Client: The target is an acetyltransferase from Fructobacillus: MTITAKPGFFYYEQDGEKMGEVSYLTEDHGQVFTLYHTYVDPSLRGQNIAKNLVDAVVEKARNENKKVRPACRYAAVLFRRFPDDYADVALPAAEGHNKDSSAT

The starting antibody Fv is: VH: EVQLLESGGGLVQPGGSLRLSCAASGFTFRHYTMSWVRQAPGKGLEWVSSILAYTDETYYADSVKGRFTISRDNSKNTLYLQMNSLRAEDTAVYYCARAADLSFPIHNAFGVWGQGTTVTVSS VL: QAVLTQPASLSASPGASASLTCTLRSGIRVGNRWIYWYQQKPGSPPQYLLRYHDDSYKQQGSGVPSRFSGSKDASANAGILLISGLQSEDEADYYCMIARVYSAVFGGGTKLTVL

Folding the sequences together gives this model.
């Protein structure tokens, strides 16, 4: 199972179909990754794919000496539940960059 | 082969409503994020709204939030824009746009464009 | 302050090169963004030209000639669209764009005249 990196996102692909992704933007003069979108195909729930995608962003931030703002719901919950695991990179979600699902 | 055809434009009074449609063909519609982009007469391009593939999550420019609603019907390969409480500044050509491909994030390139439909808001 | 700034017009001769700039405001670093470019001829819808992050991550739009290319000038905080071997049909409006969190922002556009 392979996570592919491109500038601004990581994705998980199975049989030529994108099955999961995480998106971020670099903000604050290059010092912050704002992680604003996480998606995993419902058929892959329970396989830790979303956590692996978020952790890929976190690892990139660590390697580049940057912080991560968890602006999507999944990342915000993950950082809150496991604060010791993310303490070195975590910023508050205080800027209000949460994903909005009001389309429903 | 990929085609997008907008319709539903016209002349409407301020405060009125209009519904735009975009008929899509030549690709698997549900796999692509779809967007509306507008251009006021003699002006530049302005992104209006997007609806994501699969999840149907929606996003709006601040200038239209609360007044416009983007939607799609995957069974009819059709994108919609419901425009309410129209204002003179909403006068523009409205373009339907499809994401360039599936491998990029939500704000992908607008890879395919329709011909546009003209909305005029005037007393 | 505008998020993206493009010069309103630019003129160049057939066969020469044109360098169209898209300057990001000071709070946004060009090195951290994909820059998207679109062409619009009079009376026609825009067409996607290309996107550029760096030489390892770029994409030409379908059917777009290789004489269109992207680059960046970090000292000017700008994306650049280079058009080499200018032809009369390259006379058009050119827009840059970047993604923001849950939105897209266009520059004001540059009218390129080929004399």
């Amino acid at each position: 199972m392979t996570i592919t990196a491109k500038p601004g996102f990581f994705y998980y692909e199975q049989d030529g179909e994108k099955m999961g992704e995480v998106s971020y933007l670099t903000e604050d003069h290059g010092q912050v990754f704002t992680l604003y979108h996480t998606y995993v195909d419902p058929s892959l729930r329970g396989q830790n794919i979303a956590k692996n995608l978020v952790d890929a962003v976190v690892e990139k931030a660590r390697n580049e000496n940057k912080k991560v703002r968890p602006a999507c719901r999944y990342a915000a919950v993950l950082f809150r539940r496991f604060p010791d695991d993310y303490a070195d990179v975590a910023l508050p979600a205080a800027e209000g960059h949460n994903k909005d699902s009001s389309a429903t | 082969e990929v085609q997008l055809l907008e319709s539903g434009g016209g002349l409407v009074q301020p405060g009125g409503s209009l519904r735009l449609s975009c008929a899509a063909s030549g690709f698997t519609f549900r796999h692509y994020t779809m967007s509306w982009v507008r251009q006021a007469p003699g002006k530049g391009l302005e992104w209006v709204s997007s609806i994501l593939a699969y999840t149907d999550e929606t996003y709006y420019a601040d200038s239209v939030k609360g007044r416009f609603t983007i939607s799609r019907d995957n069974s009819k390969n059709t994108l919609y824009l419901q425009m309410n409480s129209l204002r003179a500044e909403d006068t523009a050509v409205y373009y339907c746009a499809r994401a360039a491909d599936l491998s990029f994030p939500i704000h992908n390139a607008f890879g395919v464009w329709g011909q546009g439909t003209t909305v005029t808001v005037s007393s | 302050q505008a998020v993206l700034t493009q010069p309103a017009s630019l003129s160049a001769s057939p066969g020469a090169s044109a360098s169209l700039t898209c300057t990001l405001r000071s709070g946004i670093r060009v090195g951290n963004r994909w820059i998207y470019w679109y062409q619009q001829k009079p009376g026609s819808p825009p067409q996607y030209l290309l996107r550029y992050h760096d030489d390892s991550y770029k994409q030409q739009g379908s059917g777009v000639p290789s004489r269109f290319s992207g680059s960046k000038d970090a000292s000017a905080n700008a994306g650049i669209l280079l058009i080499s071997g200018l032809q009369s049909e390259d006379e058009a409006d050119y827009y840059c764009m970047i993604a923001r969190v849950y939105s897209a922002v266009f520059g004001g556009g540059t009218k390129l005249t080929v004399l």

Consultant: All structures and outcomes discussed here are computed predictions, unverified by measurement.

Client: Numbering each chain sequentially, what does heavy-chain L52H do in CDR-H2?

Consultant: It is predicted to diminish binding. Leucine only grazes target His37, and the variant cannot be placed reliably, so the cause is unclear.

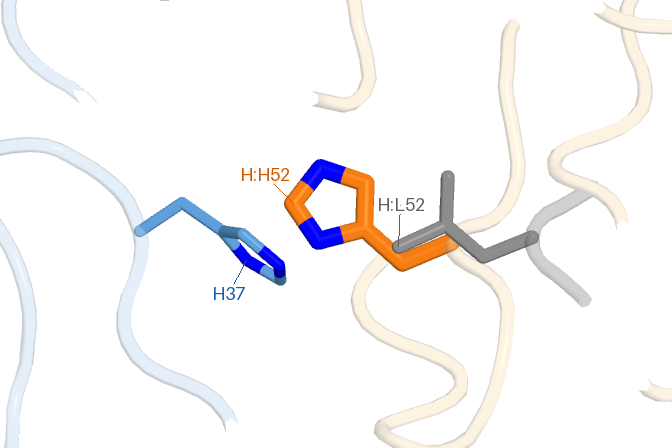
Heavy-chain L52H beside target His37, with the old side chain gray, the new one orange and target residues blue. These views use one predicted model apiece and draw its polar contacts as dashes; the text follows the consensus of the predictions, so the two can differ.

Client: What about light-chain S26K+Y102G, in CDR-L1 and CDR-L3?

Consultant: This design underperforms the start in silico. Ser26 has no consistent partner, whereas Tyr102 lies against target Tyr36 and Lys99 and hydrogen-bonds to the Tyr36 backbone. Losing that ring is a plausible cause, but the replacements come together and the new pose is uncertain.

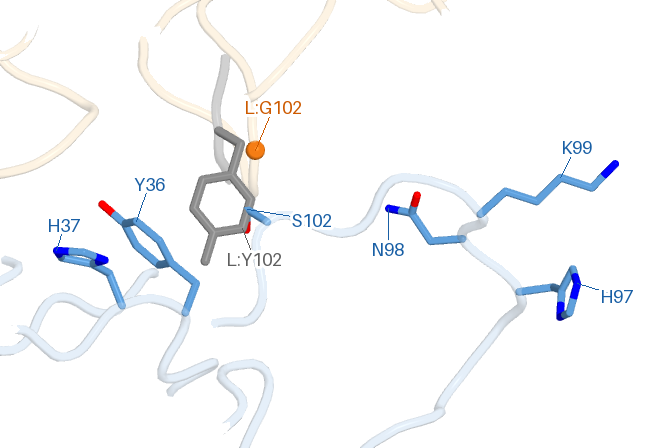
Light-chain Y102G with target residues including Tyr36 and Lys99.

Client: And light-chain R100W, in CDR-L3?

Consultant: Predicted affinity is lower. Arginine merely brushes target Leu25, and without a dependable structure for the variant, the contacts offer no explanation.

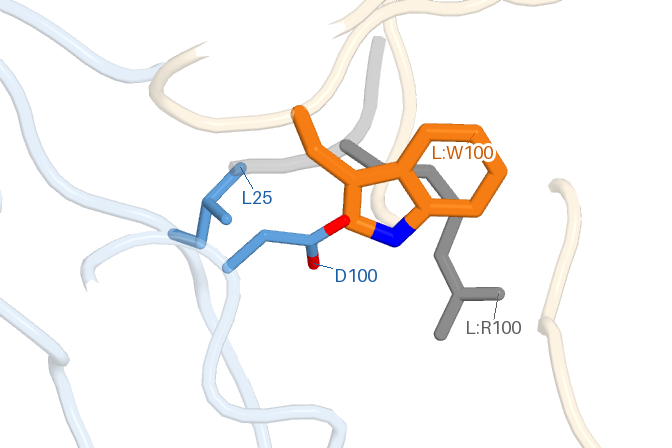
Light-chain R100W with target Leu25 and Asp100.

Client: How does heavy-chain Y59D fare in CDR-H2?

Consultant: It is expected to be a weaker binder, so the start remains the running best. Tyr59 makes no stable target contact, and the variant's placement is uncertain. Negative charge may be unwelcome here, though that is conjecture.

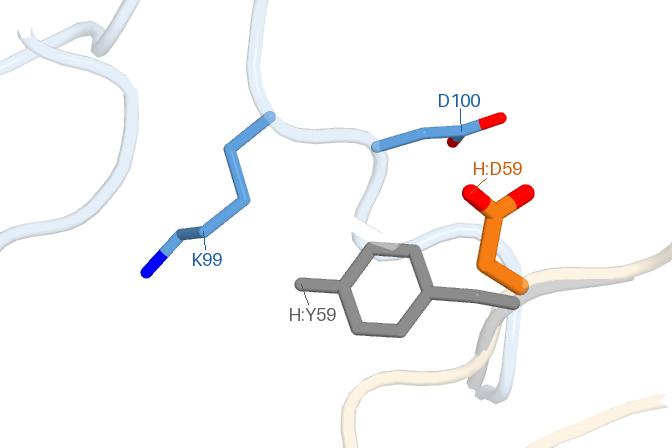
Heavy-chain Y59D laid onto the earlier pose, with target Lys99 and Asp100.

Client: What happens with light-chain N32D, in CDR-L1?

Consultant: It is predicted to boost binding greatly and becomes the running best. Aspartate rests against target Thr26, as asparagine does. Nearby, light-chain Gly27 gains a backbone-to-backbone hydrogen bond with target His29, and light-chain Arg29 meets target Gly30. Adding charge without bulk may settle CDR-L1 against this target loop.

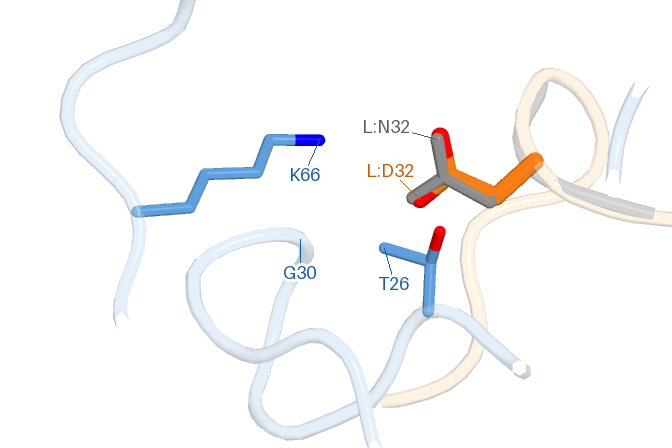
Light-chain N32D with target Thr26, Gly30 and Lys66.

Client: And light-chain Y57M, in CDR-L2?

Consultant: Predicted affinity is far lower than for the running best. Tyrosine lies against target Lys6 and Pro7, while the methionine design has no trustworthy pose. Aromatic faces pair well with proline, and a flexible chain may be a poor substitute.

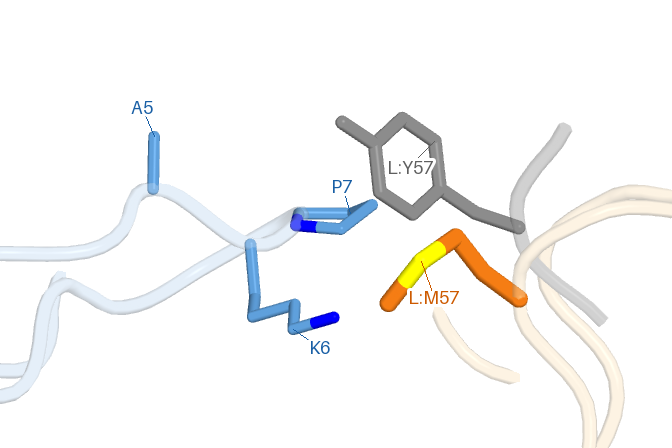
Light-chain Y57M with target Ala5, Lys6 and Pro7.

Client: What about light-chain H53L, in the same loop?

Consultant: It underperforms badly in silico. Histidine also contacts target Pro7, and where leucine would sit is unresolved. Greater hydrophobicity alone appears insufficient here.

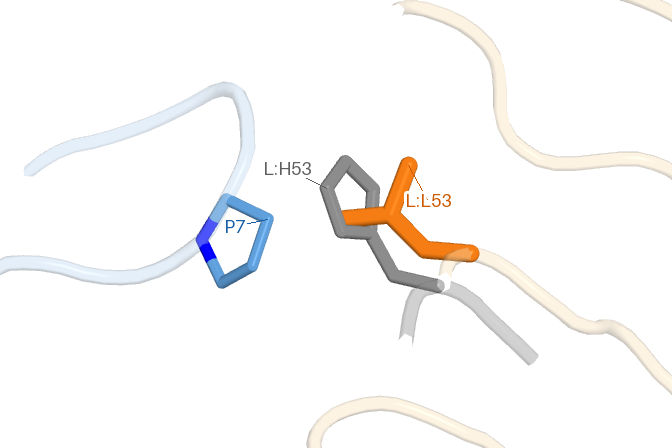
Light-chain H53L beside target Pro7.

Client: How about heavy-chain H107R + light-chain H53Y?

Consultant: The pair is predicted to diminish binding. In CDR-H3, His107 leans on target Tyr36 and hydrogen-bonds to it; arginine instead meets target Phe9 and forms a salt bridge with target Glu21. Light-chain Tyr53 keeps the contact with target Pro7. The salt bridge may not repay leaving Tyr36, although neither replacement is tested alone.

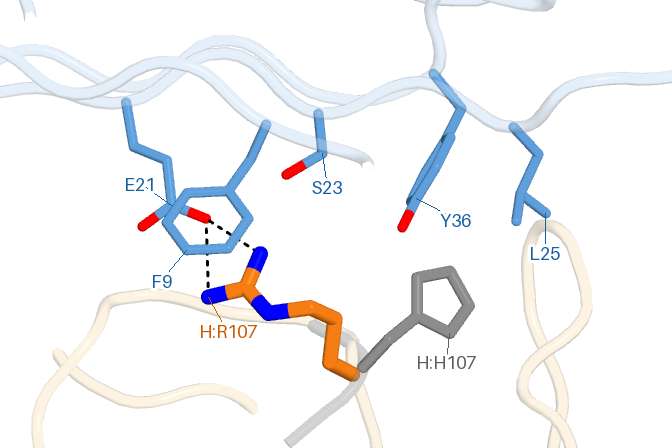
Heavy-chain H107R with target residues including Phe9, Glu21 and Tyr36.

Client: And light-chain H53S by itself?

Consultant: It is expected to be a weaker binder. Serine still reaches target Pro7, but the hydrogen bond between light-chain Gly27 and target His29 disappears. Together with the leucine result, this suggests that a flat ring suits position 53.

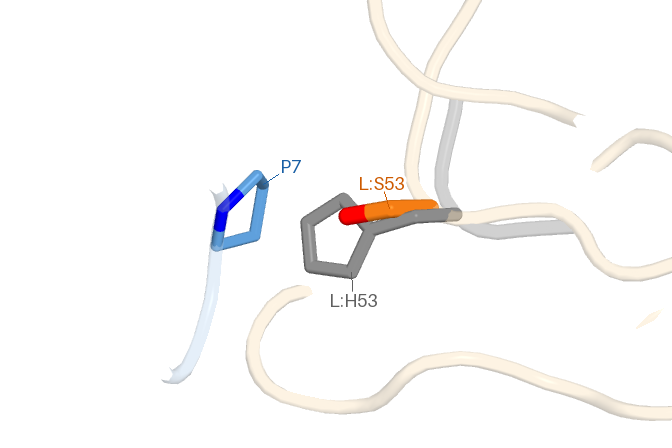
Light-chain H53S beside target Pro7.

Client: What does light-chain H53Y+A99F do?

Consultant: It outperforms the running best in silico, and both replacements are carried forward with N32D. Tyr53 stays against target Pro7, while Phe99 in CDR-L3, like alanine, only skims target Leu25. Heavy-chain Phe104 gains contact with target Lys6, although light-chain Gly27 loses its bond to target His29. The larger rings may improve the fit, but neither can take sole credit.

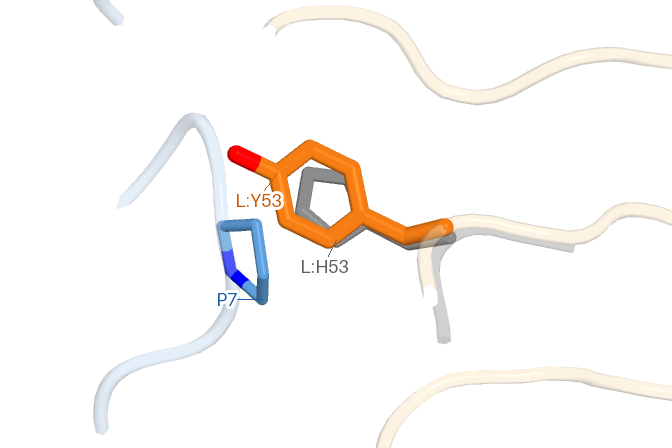
Light-chain H53Y beside target Pro7.

Client: How does light-chain R33K fare in CDR-L1?

Consultant: Predicted affinity is much lower. Arginine lies along target Leu25 and hydrogen-bonds to the target's Thr26 backbone; lysine scarcely reaches either. Heavy-chain Pro105 gains contact with target Glu21, but heavy-chain Phe104 leaves target Lys6, and light-chain Arg29 approaches the similarly charged target Lys66. Arginine's reach and flat guanidinium group probably matter beyond its charge.

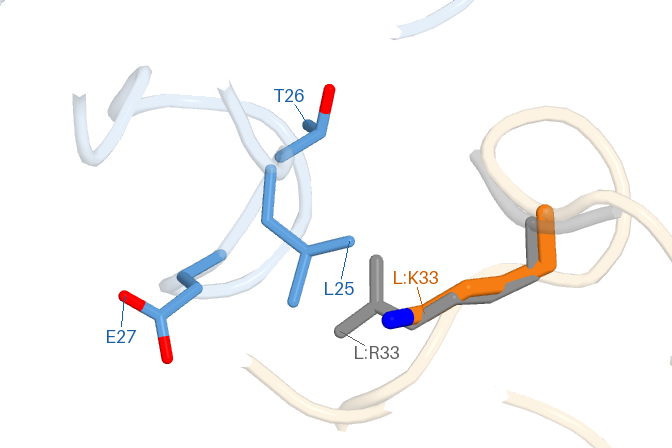
Light-chain R33K with target Leu25, Thr26 and Glu27.

Client: And heavy-chain E57D, in CDR-H2?

Consultant: Predicted binding is essentially unchanged, so glutamate stays. It rests on target Ala103, whereas the shorter aspartate just brushes target Ser101. This contact near the target's C-terminus seems to contribute little.

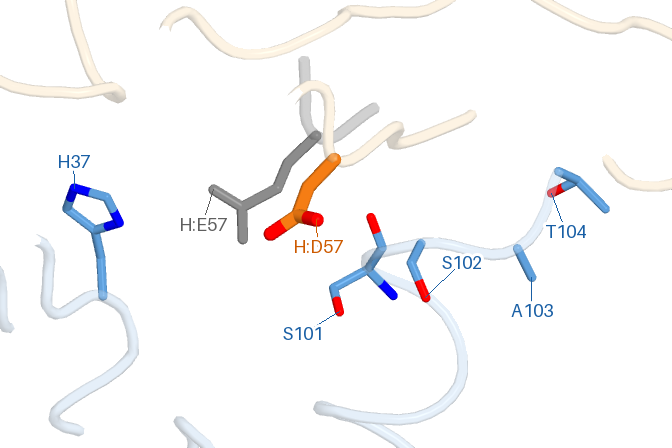
Heavy-chain E57D with target residues including His37, Ser101 and Ala103.

Client: What about light-chain W34F+Y57L?

Consultant: This design is expected to be a far weaker binder. Trp34 in CDR-L1 presses on target Pro7 and hydrogen-bonds to its backbone; phenylalanine lacks that donor and hardly makes contact. Leu57 retains target Pro7 but loses Lys6. The pose shifts, and heavy-chain Phe104 also leaves Lys6. New hydrogen bonds from light-chain Gly27 and Tyr102 to the target backbone, at His29 and Ala71 respectively, apparently cannot compensate. Either replacement could be responsible.

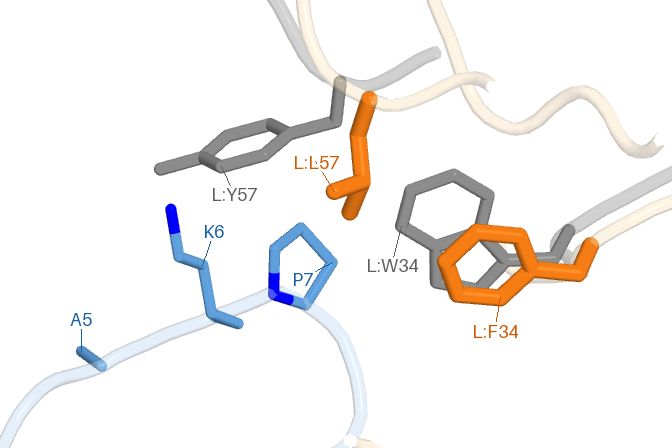
Light-chain W34F+Y57L with target Ala5, Lys6 and Pro7.

Client: What happens with heavy-chain P105S, in CDR-H3?

Consultant: It is predicted to boost binding and joins the running best. Proline sits on target Phe9, whereas serine contacts target Tyr36 and hydrogen-bonds to it. The pose shifts: heavy-chain Leu52 settles against target His37, and heavy-chain Glu57 hydrogen-bonds to that histidine. Heavy-chain Phe104 trades target Lys6 and Phe9 for Lys18, while heavy-chain Ile106 leaves Tyr36. A small polar side chain and a freer backbone may permit this better seating on the target's strands.

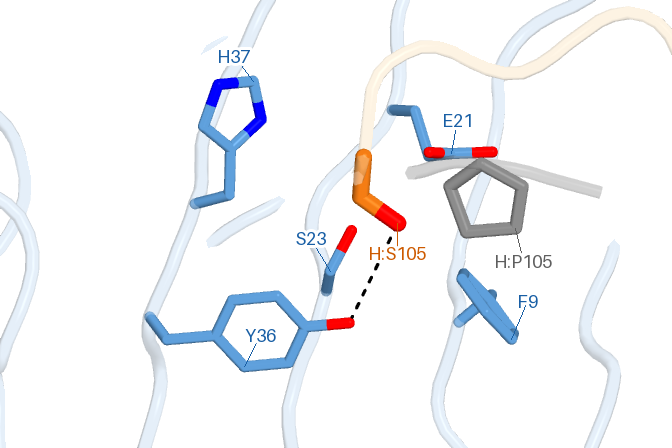
Heavy-chain P105S, the old binder laid onto the new pose, with target residues including Phe9, Tyr36 and His37.

Client: And heavy-chain Y59H + light-chain R33L?

Consultant: It underperforms by a wide margin in silico. Position 59 remains peripheral, grazing target Asp100 instead of His37. Leu33 keeps contact with target Leu25 but loses the hydrogen bond to Thr26. Light-chain Arg100 gains a salt bridge with target Glu27, and light-chain Tyr102 bonds to the target's Tyr36 backbone. Given R33K, the lost Thr26 bond is the likelier cause, though this pair cannot establish it.

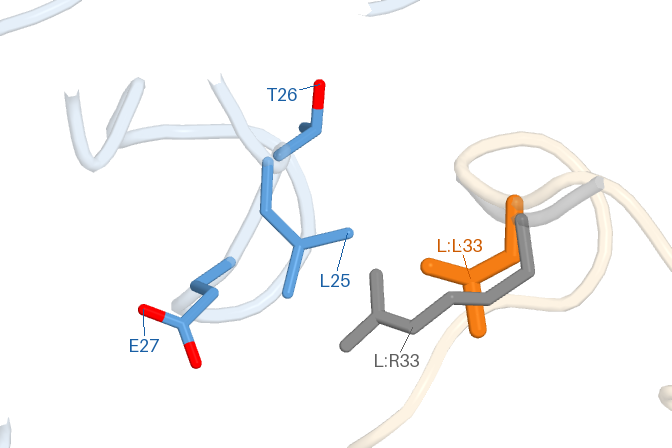
Light-chain R33L with target Leu25, Thr26 and Glu27.

Client: How about heavy-chain Y59R?

Consultant: Predicted affinity is about the same, and the replacement is not kept. Both side chains only brush target His37, and a new hydrogen bond from light-chain Tyr102 to the target's Ala71 backbone brings no evident benefit.

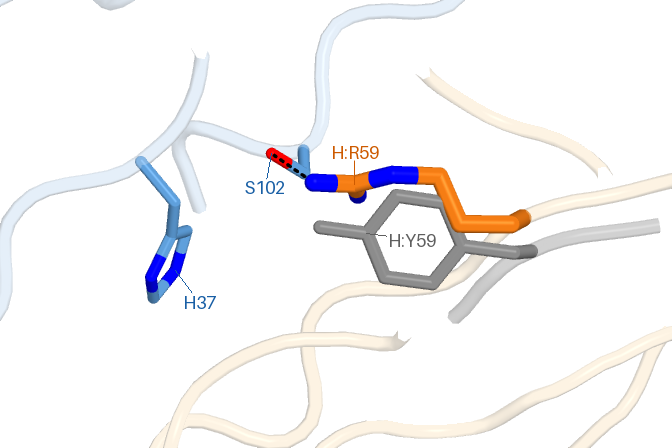
Heavy-chain Y59R with target His37 and Ser102.

Client: What does light-chain R100E+V101K do in CDR-L3?

Consultant: It is predicted to diminish binding. Position 100 remains at the fringe of target Leu25. Lys101 preserves valine's contacts with target Thr34 and Tyr36 and adds a salt bridge with target Glu27, so the contacts do not explain the decline.

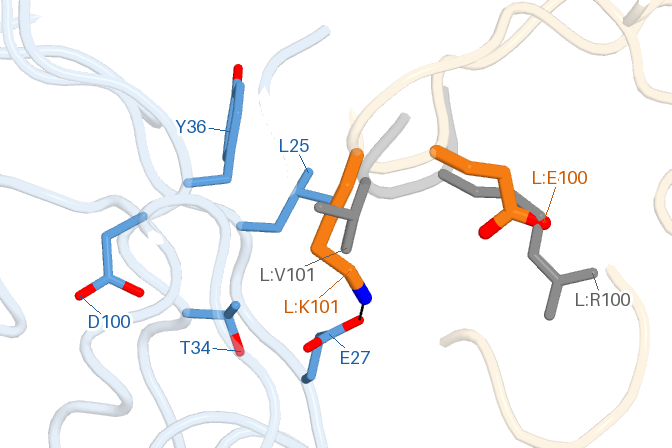
Light-chain R100E+V101K with target residues including Leu25, Glu27, Thr34 and Tyr36.

Client: Which design ranks highest overall?

Consultant: The one carrying light-chain N32D+H53Y+A99F and heavy-chain P105S. It is expected to be a far stronger binder than the start, and its interface is modelled with confidence.

Its sequence is: VH: EVQLLESGGGLVQPGGSLRLSCAASGFTFRHYTMSWVRQAPGKGLEWVSSILAYTDETYYADSVKGRFTISRDNSKNTLYLQMNSLRAEDTAVYYCARAADLSFSIHNAFGVWGQGTTVTVSS VL: QAVLTQPASLSASPGASASLTCTLRSGIRVGDRWIYWYQQKPGSPPQYLLRYYDDSYKQQGSGVPSRFSGSKDASANAGILLISGLQSEDEADYYCMIFRVYSAVFGGGTKLTVL

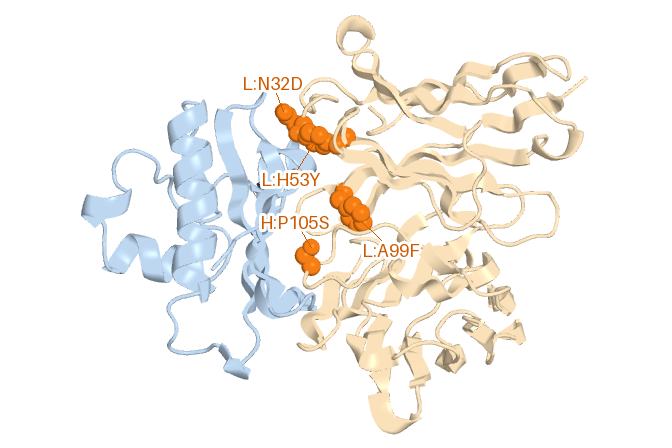
The whole final complex, with the target pale blue, the binder pale orange and side chains differing from the start as orange spheres.

Client: What does this target want from a binder?

Consultant: The predictions favor aromatic rings around target Pro7: light-chain Trp34, with its hydrogen bond to the target backbone, plus Tyr53 and Tyr57. Along target Leu25 to Gly30, they favor light-chain Arg33 bonding to the Thr26 backbone and a short, acidic light-chain Asp32, which bonds to the Gly30 backbone in the final model.

At target Tyr36, they favor side chains that both fit closely and hydrogen-bond, namely heavy-chain Ser105 and His107, supported by light-chain Val101 and Tyr102. Heavy-chain Leu52 and Glu57 engage target His37, and heavy-chain Phe104 spans target Lys18, Gly20, Glu21 and Tyr39, though no replacement tests that ring.

The predictions argue against non-aromatic residues at light-chain 53 and 57, shortening light-chain Arg33, tryptophan at light-chain 100, histidine at heavy-chain 52 and aspartate at heavy-chain 59. An added salt bridge is no assurance either, since every design that gains one underperforms in silico.